# Redesigning a nanobody against 4-aminobutyrate aminotransferase

Our target was 4-aminobutyrate aminotransferase from *Legionella cherrii*: MKHVSTLSKVLHTKLSGFKEKYEIVGDFRGLGVMQAIELVEDKTTKEPNKAAADRLTRFCLEHGLVVLSCGGYGNVIRLLMPLSTDVNDLEIGLSIIEKGLKTL

The starting nanobody, numbered sequentially along its chain, was: QVQLQESGGGLVQAGGSLRLSCTVSGRTSSDYFMGWFRQAAGKGREFVAAMIWGGGSTYHTDSVKGRFTISKDSAKNTMYLQMNSLKPEDTAVYYCAHVDLEDATIGLEKNLNWGQGTQVTVSS

Predicted complex (target, then binder):
Amino acid sequence: MKHVSTLSKVLHTKLSGFKEKYEIVGDFRGLGVMQAIELVEDKTTKEPNKAAADRLTRFCLEHGLVVLSCGGYGNVIRLLMPLSTDVNDLEIGLSIIEKGLKTL
Amino acid sequence: QVQLQESGGGLVQAGGSLRLSCTVSGRTSSDYFMGWFRQAAGKGREFVAAMIWGGGSTYHTDSVKGRFTISKDSAKNTMYLQMNSLKPEDTAVYYCAHVDLEDATIGLEKNLNWGQGTQVTVSS
């Protein structure tokens, strides 16, 4: 339980930070052992931003992290971050995602 | 355990074409990532192209966009990389990579399943 609680705190803290810091991040949510980030044109309207999702996905792949776009509009990034994940690997993955967000 | 077998590498002149294949065998889910990476001598491994097997999404790095096309044959469990307008800088060992999307493993490169690689050499 201690490991799961640590991962949950890291995920929530970082993803909440992304939502607050980056205009293009409209929401985030947990999907069991997977997490998702919704990319938008505008936080108020929540207009889907597929181009940002495609760019972020490509950035992550180019920097050694597999992430996947999904959702009906292709603007949701699914993170493959299981509860058994090494905290260091989780932090590396989140760092790659944030670097990608900075380029959008 | 998934096994990946690459084929189709070889020697080709600049401007030429090659088609790489990666056949997946063993236990698979209906939804998984497949990708091509390459490693030139003395360099790190770099992403080339990728697809989601159960979906239609494909991705290519900028340096190969418009020249390389990723595709699949679901009946043969085979992913292809059609490489056109080849340049000497495309010379590398090309690796097939896989990760099952129902697997709760983080998608860092260290956590992917890798093929043995196939050499592509583009001469001037």

Every structure and every change in binding described here came from computation rather than measurement.

## Ile106Val and Glu109Val

We began with Ile106Val and Glu109Val in the binder's CDR3 loop, and predicted affinity was higher. Ile106 had rested against target Pro82, Thr85 and Asp89. The smaller valine instead met target Met81 and formed a backbone hydrogen bond with Leu80, suggesting that the loop had settled differently. Val109 shed a charge but preserved the contacts with target Gly64. Neither replacement could take sole credit, and both entered the parent sequence, our running best.

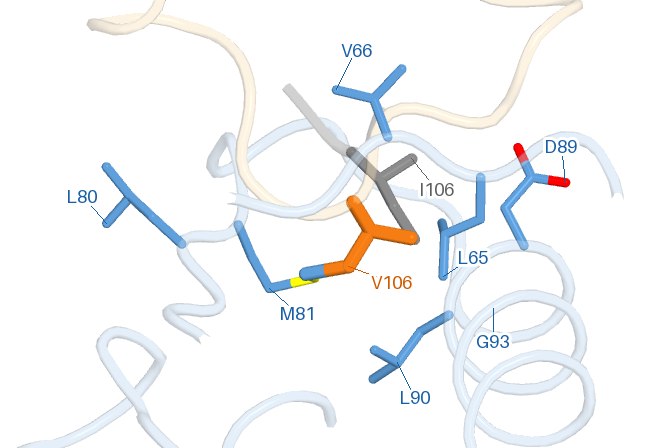
Ile106Val, with the old side chain gray, the new one orange, and target residues including Leu80, Met81 and Asp89 blue. Only one of the repeated predictions is pictured each time, with dashes for its possible hydrogen bonds; the description keeps to bonds found in a majority of the models.

## Lys110Leu

With Lys110Leu in CDR3, predicted binding was sharply reduced. The lysine had formed a salt bridge with target Asp89, which leucine cannot do. This variant could not be placed reliably on the target, however, so the cause remained uncertain. The lysine stayed.

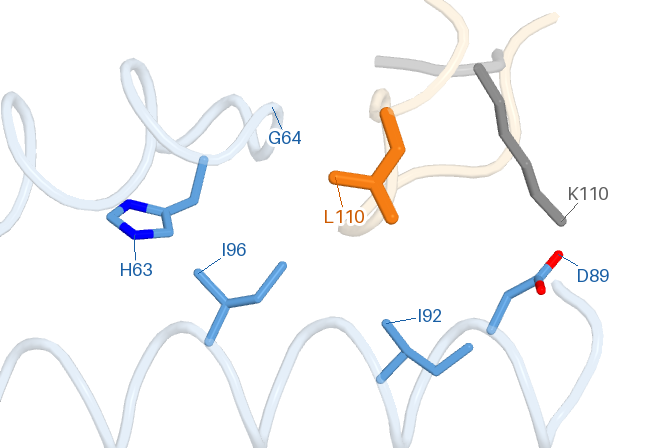
Lys110Leu, shown with target Gly64, Asp89 and Ile92.

## Gly107Leu

The CDR3 variant Gly107Leu was predicted to bind far more tightly. Position 107 kept its backbone hydrogen bond with target Val66, and the gains appeared nearby. Binder Thr105 bonded to the backbone of target Arg78, while binder Val106 and Val109 reached target Leu79 and Leu65, respectively. Glycine is very flexible, so leucine may have steadied the loop in a shape that suited its neighbours. It joined the parent sequence.

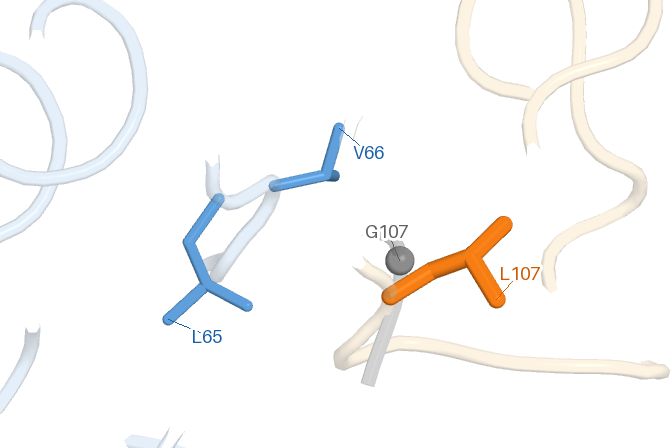
Gly107Leu beside target Leu65 and Val66.

## Asn111Tyr

Asn111Tyr, further along CDR3, left predicted binding essentially unchanged. Like asparagine, tyrosine hydrogen-bonded to target Asp89, and it also leaned against that residue. Elsewhere, binder Phe33 gained contact with target Leu68. The extra contact brought no clear benefit, and the replacement was set aside.

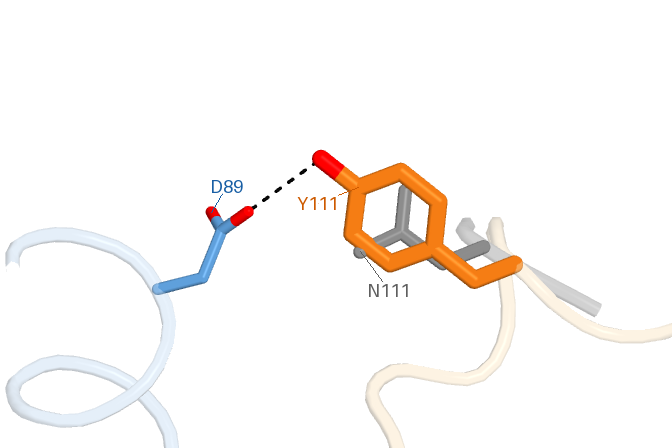
Asn111Tyr with target Asp89.

## Leu101Ile and Asp103Tyr

Together, Leu101Ile and Asp103Tyr in CDR3 were predicted to be harmless but no real help. Either isomer at position 101 lay against target Leu68. Asp103 had only grazed target Leu80, Met81 and Pro82, whereas tyrosine settled onto the proline, and binder Thr105 picked up target Leu68. Despite that closer fit, the parent sequence stood.

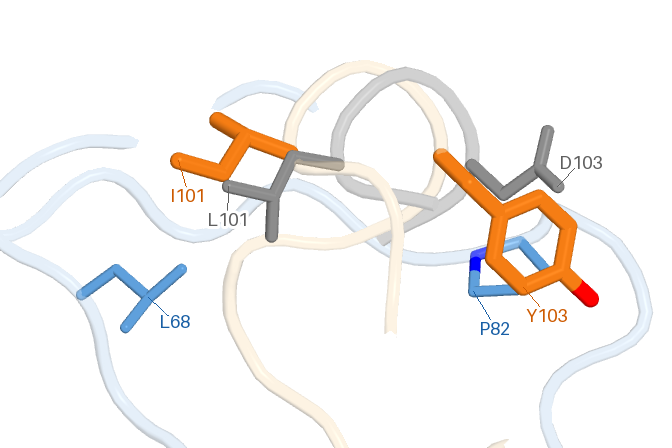
Asp103Tyr and Leu101Ile with target Pro82 and Leu68.

## Ala104Ser, Val106Ile and Val109Leu

Next came Ala104Ser, Val106Ile and Val109Leu, all in CDR3, and predicted affinity was much lower. Ser104 added a hydrogen bond to the backbone of target Leu80, and Ile106 added contact with target Val67. Against that, Leu109 no longer reached target Leu65, and binder Asn111 lost its bond to target Asp89. Modest changes in shape may have strained a closely fitted loop, though no single culprit was isolated. None was kept.

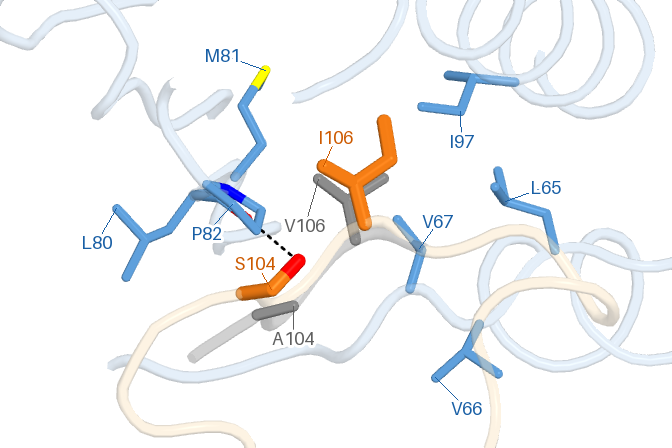
Val106Ile and Ala104Ser among target Leu65, Val67, Leu80, Met81 and Pro82.

## Ser57Asn

Over in CDR2, Ser57Asn made little difference to predicted affinity. Serine had no persistent partner, and asparagine merely brushed target Ser69. This looked like a swap of polar groups at the rim of the interface, and it was not carried forward.

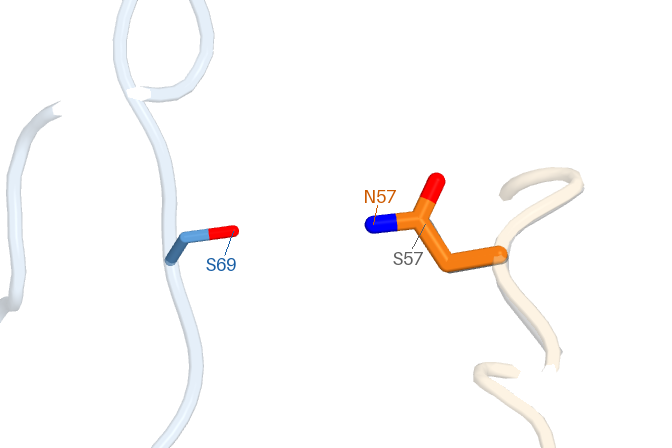
Ser57Asn near target Ser69.

## Phe33Ile and Asp103Asn

Pairing Phe33Ile in CDR1 with Asp103Asn in CDR3 gave a variant predicted to bind far more weakly. The phenylalanine ring had covered target Leu61 and Val66, but isoleucine met Leu68 instead. Binder Val109 also lost target Leu65. Since position 103 stayed peripheral, removing the ring from its hydrophobic patch seemed the likelier cause, although it was not tested alone. Both replacements were dropped.

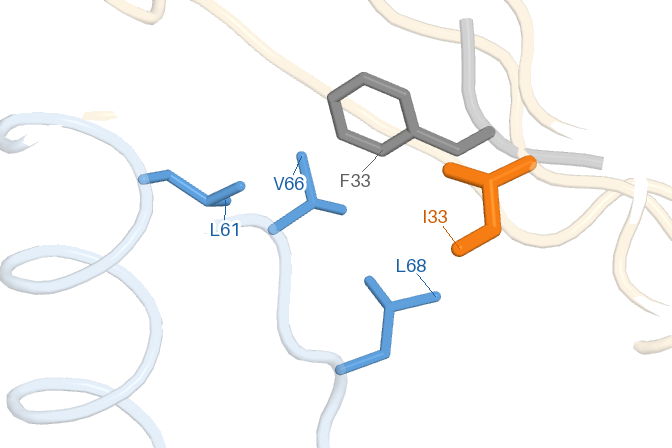
Phe33Ile with target Leu61, Val66 and Leu68.

## Glu102Ser

Predicted binding was about the same after Glu102Ser in CDR3. Both residues only skimmed target Leu80, suggesting that neither the length nor the charge of glutamate mattered much here. The parent sequence was retained.

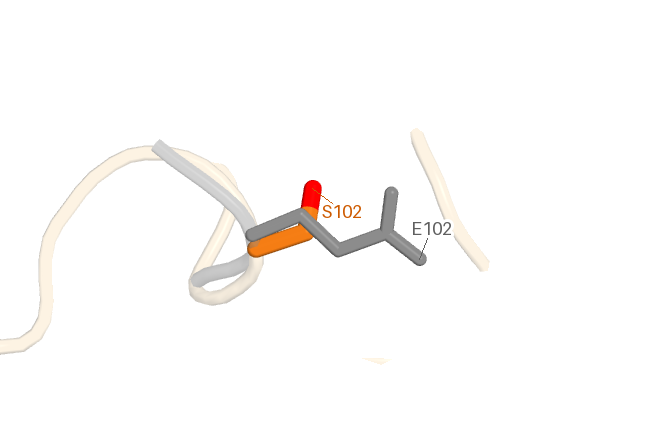
Glu102Ser, with no target residue close enough to be drawn.

## Phe33Val, Thr105Ser and Leu107Val

Phe33Val in CDR1, combined with Thr105Ser and Leu107Val in CDR3, was predicted to be very harmful. Once again, a smaller residue at position 33 traded target Leu61 and Val66 for Leu68. Ser105 preserved the hydrogen bonds, but its packing shifted from target Leu80 to Arg78. Val107 retained the backbone bond to target Val66. The missing ring was a recurring suspect, though either CDR3 replacement could have contributed, and all were discarded.

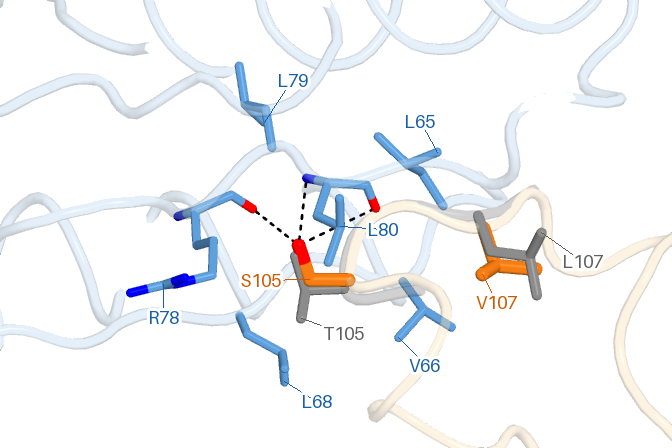
Thr105Ser and Leu107Val with target Val66, Arg78 and Leu80.

## Thr105Leu

On its own, Thr105Leu in CDR3 made predicted affinity much lower. Threonine had hydrogen-bonded to the backbone of target Arg78 and Leu80. Leucine pressed against both but, lacking a hydroxyl, kept only the main-chain bond to Leu80. Binder Asn111 also lost its bond to target Asp89. Hydrophobic bulk apparently could not replace a small polar partner for the target backbone, so threonine remained.

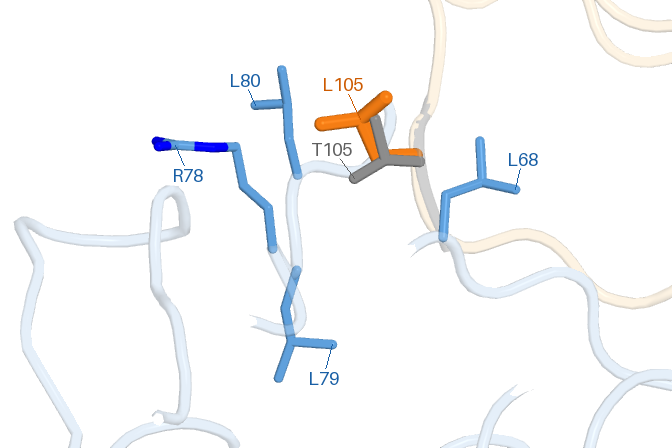
Thr105Leu against target Leu68, Arg78, Leu79 and Leu80.

## Leu101Tyr, Glu102Asp and Lys110Gly

The CDR3 variant carrying Leu101Tyr, Glu102Asp and Lys110Gly was inferior by the computed score. Tyr101 still touched target Leu68 and added packing and a backbone hydrogen bond with Arg78, while Asp102 stayed marginal. Gly110 gave up the salt bridge to target Asp89, and binder Val106 lost target Leu65. Those losses, or the looseness of glycine, may have outweighed the gains. The variant went no further.

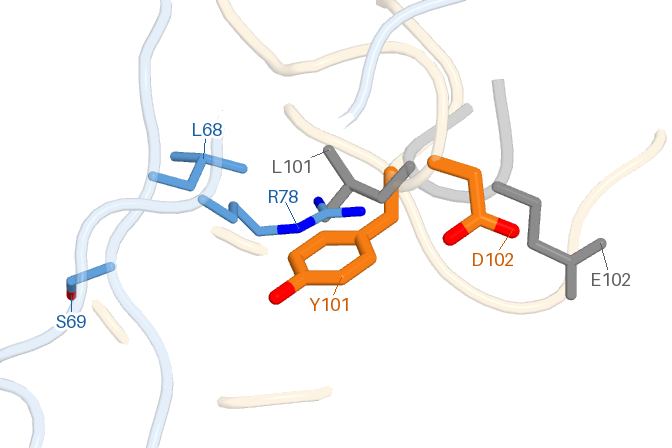
Leu101Tyr and Glu102Asp with target Leu68, Ser69 and Arg78.

## Tyr59Ile and Leu101Tyr

When Tyr59Ile in CDR2 accompanied Leu101Tyr in CDR3, predicted binding was reduced. Tyr59 had lain against Thr57 and Leu61 on a target helix, which the shorter isoleucine scarcely reached. Tyr101 maintained contact with target Leu68, and binder Phe33 gained it, but binder Val106 lost target Met81. Poorer coverage of the helix was plausible as a cause, yet Tyr101 had now featured in two setbacks. Neither replacement was adopted.

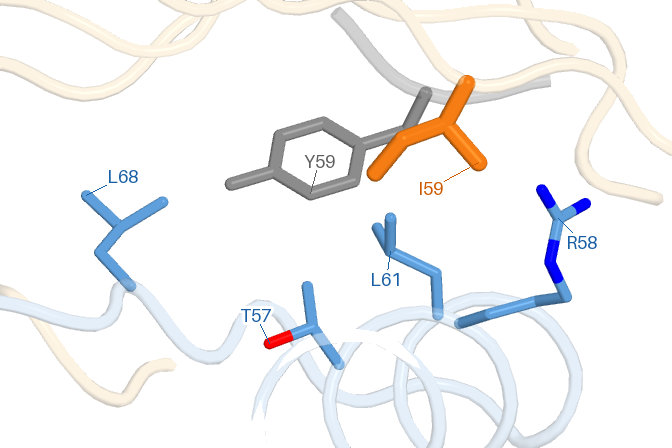
Tyr59Ile facing target Thr57, Arg58 and Leu61.

## Val99Leu, Asp103Tyr and Asn111Tyr

With Val99Leu, Asp103Tyr and Asn111Tyr in CDR3, the nanobody was predicted to bind more tightly. Val99 had made no lasting contact, whereas the longer leucine reached target Val66. Tyr103 lay on target Pro82, and Tyr111 added packing to the hydrogen bond with target Asp89. Binder Lys110 lost its salt bridge to that aspartate, so the bridge appeared dispensable in this setting.

Both tyrosines had appeared earlier in neutral variants. That pointed toward Leu99 or a combined effect, but Leu99 was never tried alone. All three entered the parent sequence.

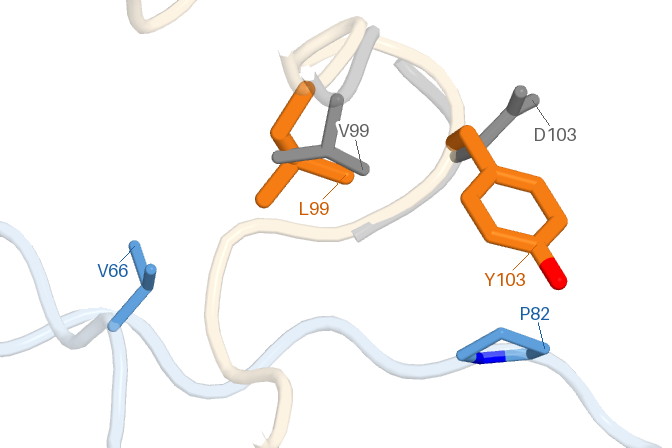
Asp103Tyr and Val99Leu with target Pro82 and Val66.

## Leu99Tyr, Leu108Phe and Leu112Gln

Predicted affinity was far lower after Leu99Tyr, Leu108Phe and Leu112Gln in CDR3. Binder Leu99 and Leu112 had both contacted target Val66, while binder Leu108 had nestled against target Leu65, Asp89 and Ile92. No trustworthy arrangement emerged for the new complex, so crowding by the rings and a poor fit for polar glutamine were only conjectures. The leucines stayed.

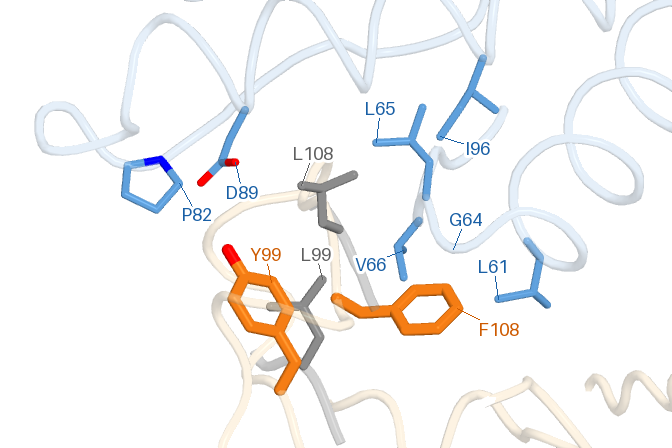
Leu108Phe and Leu99Tyr with target residues including Leu65, Val66 and Asp89.

## Tyr103Trp

Tyr103Trp in CDR3 left predicted binding much as it was. Tryptophan sat on target Pro82 just as tyrosine had. Aromatic faces generally suit proline, but the larger ring found no further partner, and tyrosine was retained.

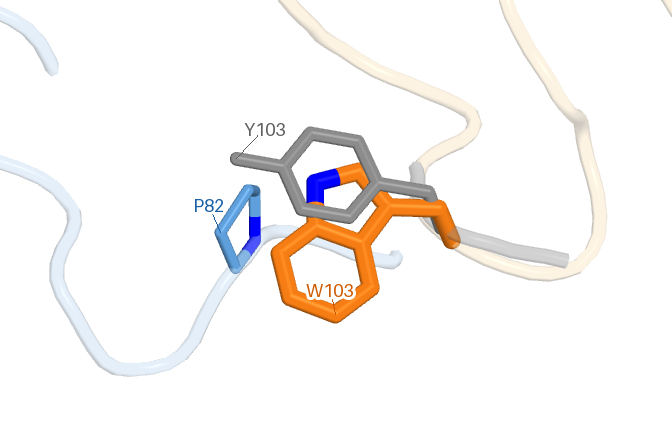
Tyr103Trp beside target Pro82.

## Thr105Ser, Val106Leu and Leu108Ile

The CDR3 replacements Thr105Ser, Val106Leu and Leu108Ile were together predicted to be harmful. Ser105 held the hydrogen bonds but lost threonine's packing against target Leu80. Leu106 exchanged target Met81 for Val67, and Ile108 kept target Ile92 while losing Leu65 and Asp89. The chemistry had hardly changed, which suggested that side-chain shape mattered along this stretch. None of the replacements was taken up.

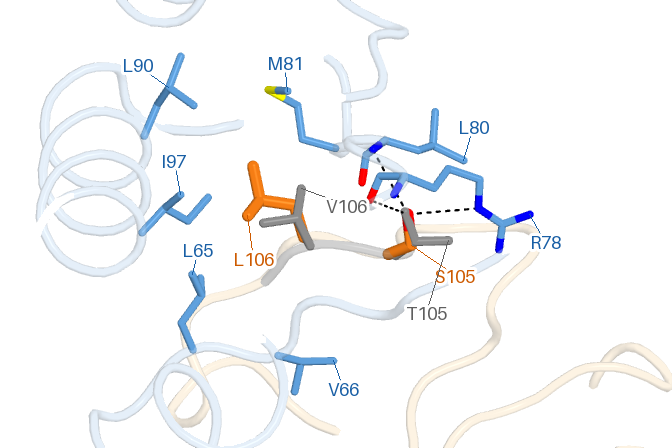
Val106Leu and Thr105Ser with target Leu65, Arg78, Leu80 and Met81.

## What the predictions favored

The best design overall carried Val99Leu, Asp103Tyr, Ile106Val, Gly107Leu, Glu109Val and Asn111Tyr. Its interface was modelled with confidence, and its predicted affinity was far higher than that of the starting nanobody.

Its sequence was: QVQLQESGGGLVQAGGSLRLSCTVSGRTSSDYFMGWFRQAAGKGREFVAAMIWGGGSTYHTDSVKGRFTISKDSAKNTMYLQMNSLKPEDTAVYYCAHLDLEYATVLLVKYLNWGQGTQVTVSS

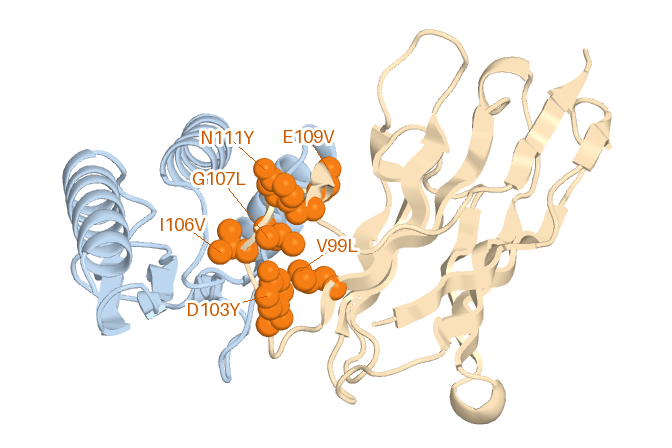
The whole final complex, with the target pale blue, the binder pale orange, and side chains that differ from the start as orange spheres.

So what did this target want? The predictions favored a CDR3 whose backbone hydrogen-bonded to target Gly64, Val66 and Leu80, surrounded by well-fitted hydrophobic side chains. On the binder, the clearest evidence supported leucine over glycine at 107, and threonine, with its hydroxyl, over leucine at 105. Combined variants supported valines at 106 and 109, and leucines at 99, 108 and 112, around target Leu65 and Val66. They also pointed to aromatic rings at binder positions 33 and 59, over target Leu61.

Binder positions 57, 102, 103 and 111 tolerated the replacements tried. The predictions argued against shrinking the rings at 33 and 59, putting hydrophobic bulk at 105, or replacing Lys110 with leucine, even though its salt bridge did not persist. They also counselled caution with seemingly conservative swaps from 104 to 109, where a new contact was no guarantee of tighter predicted binding.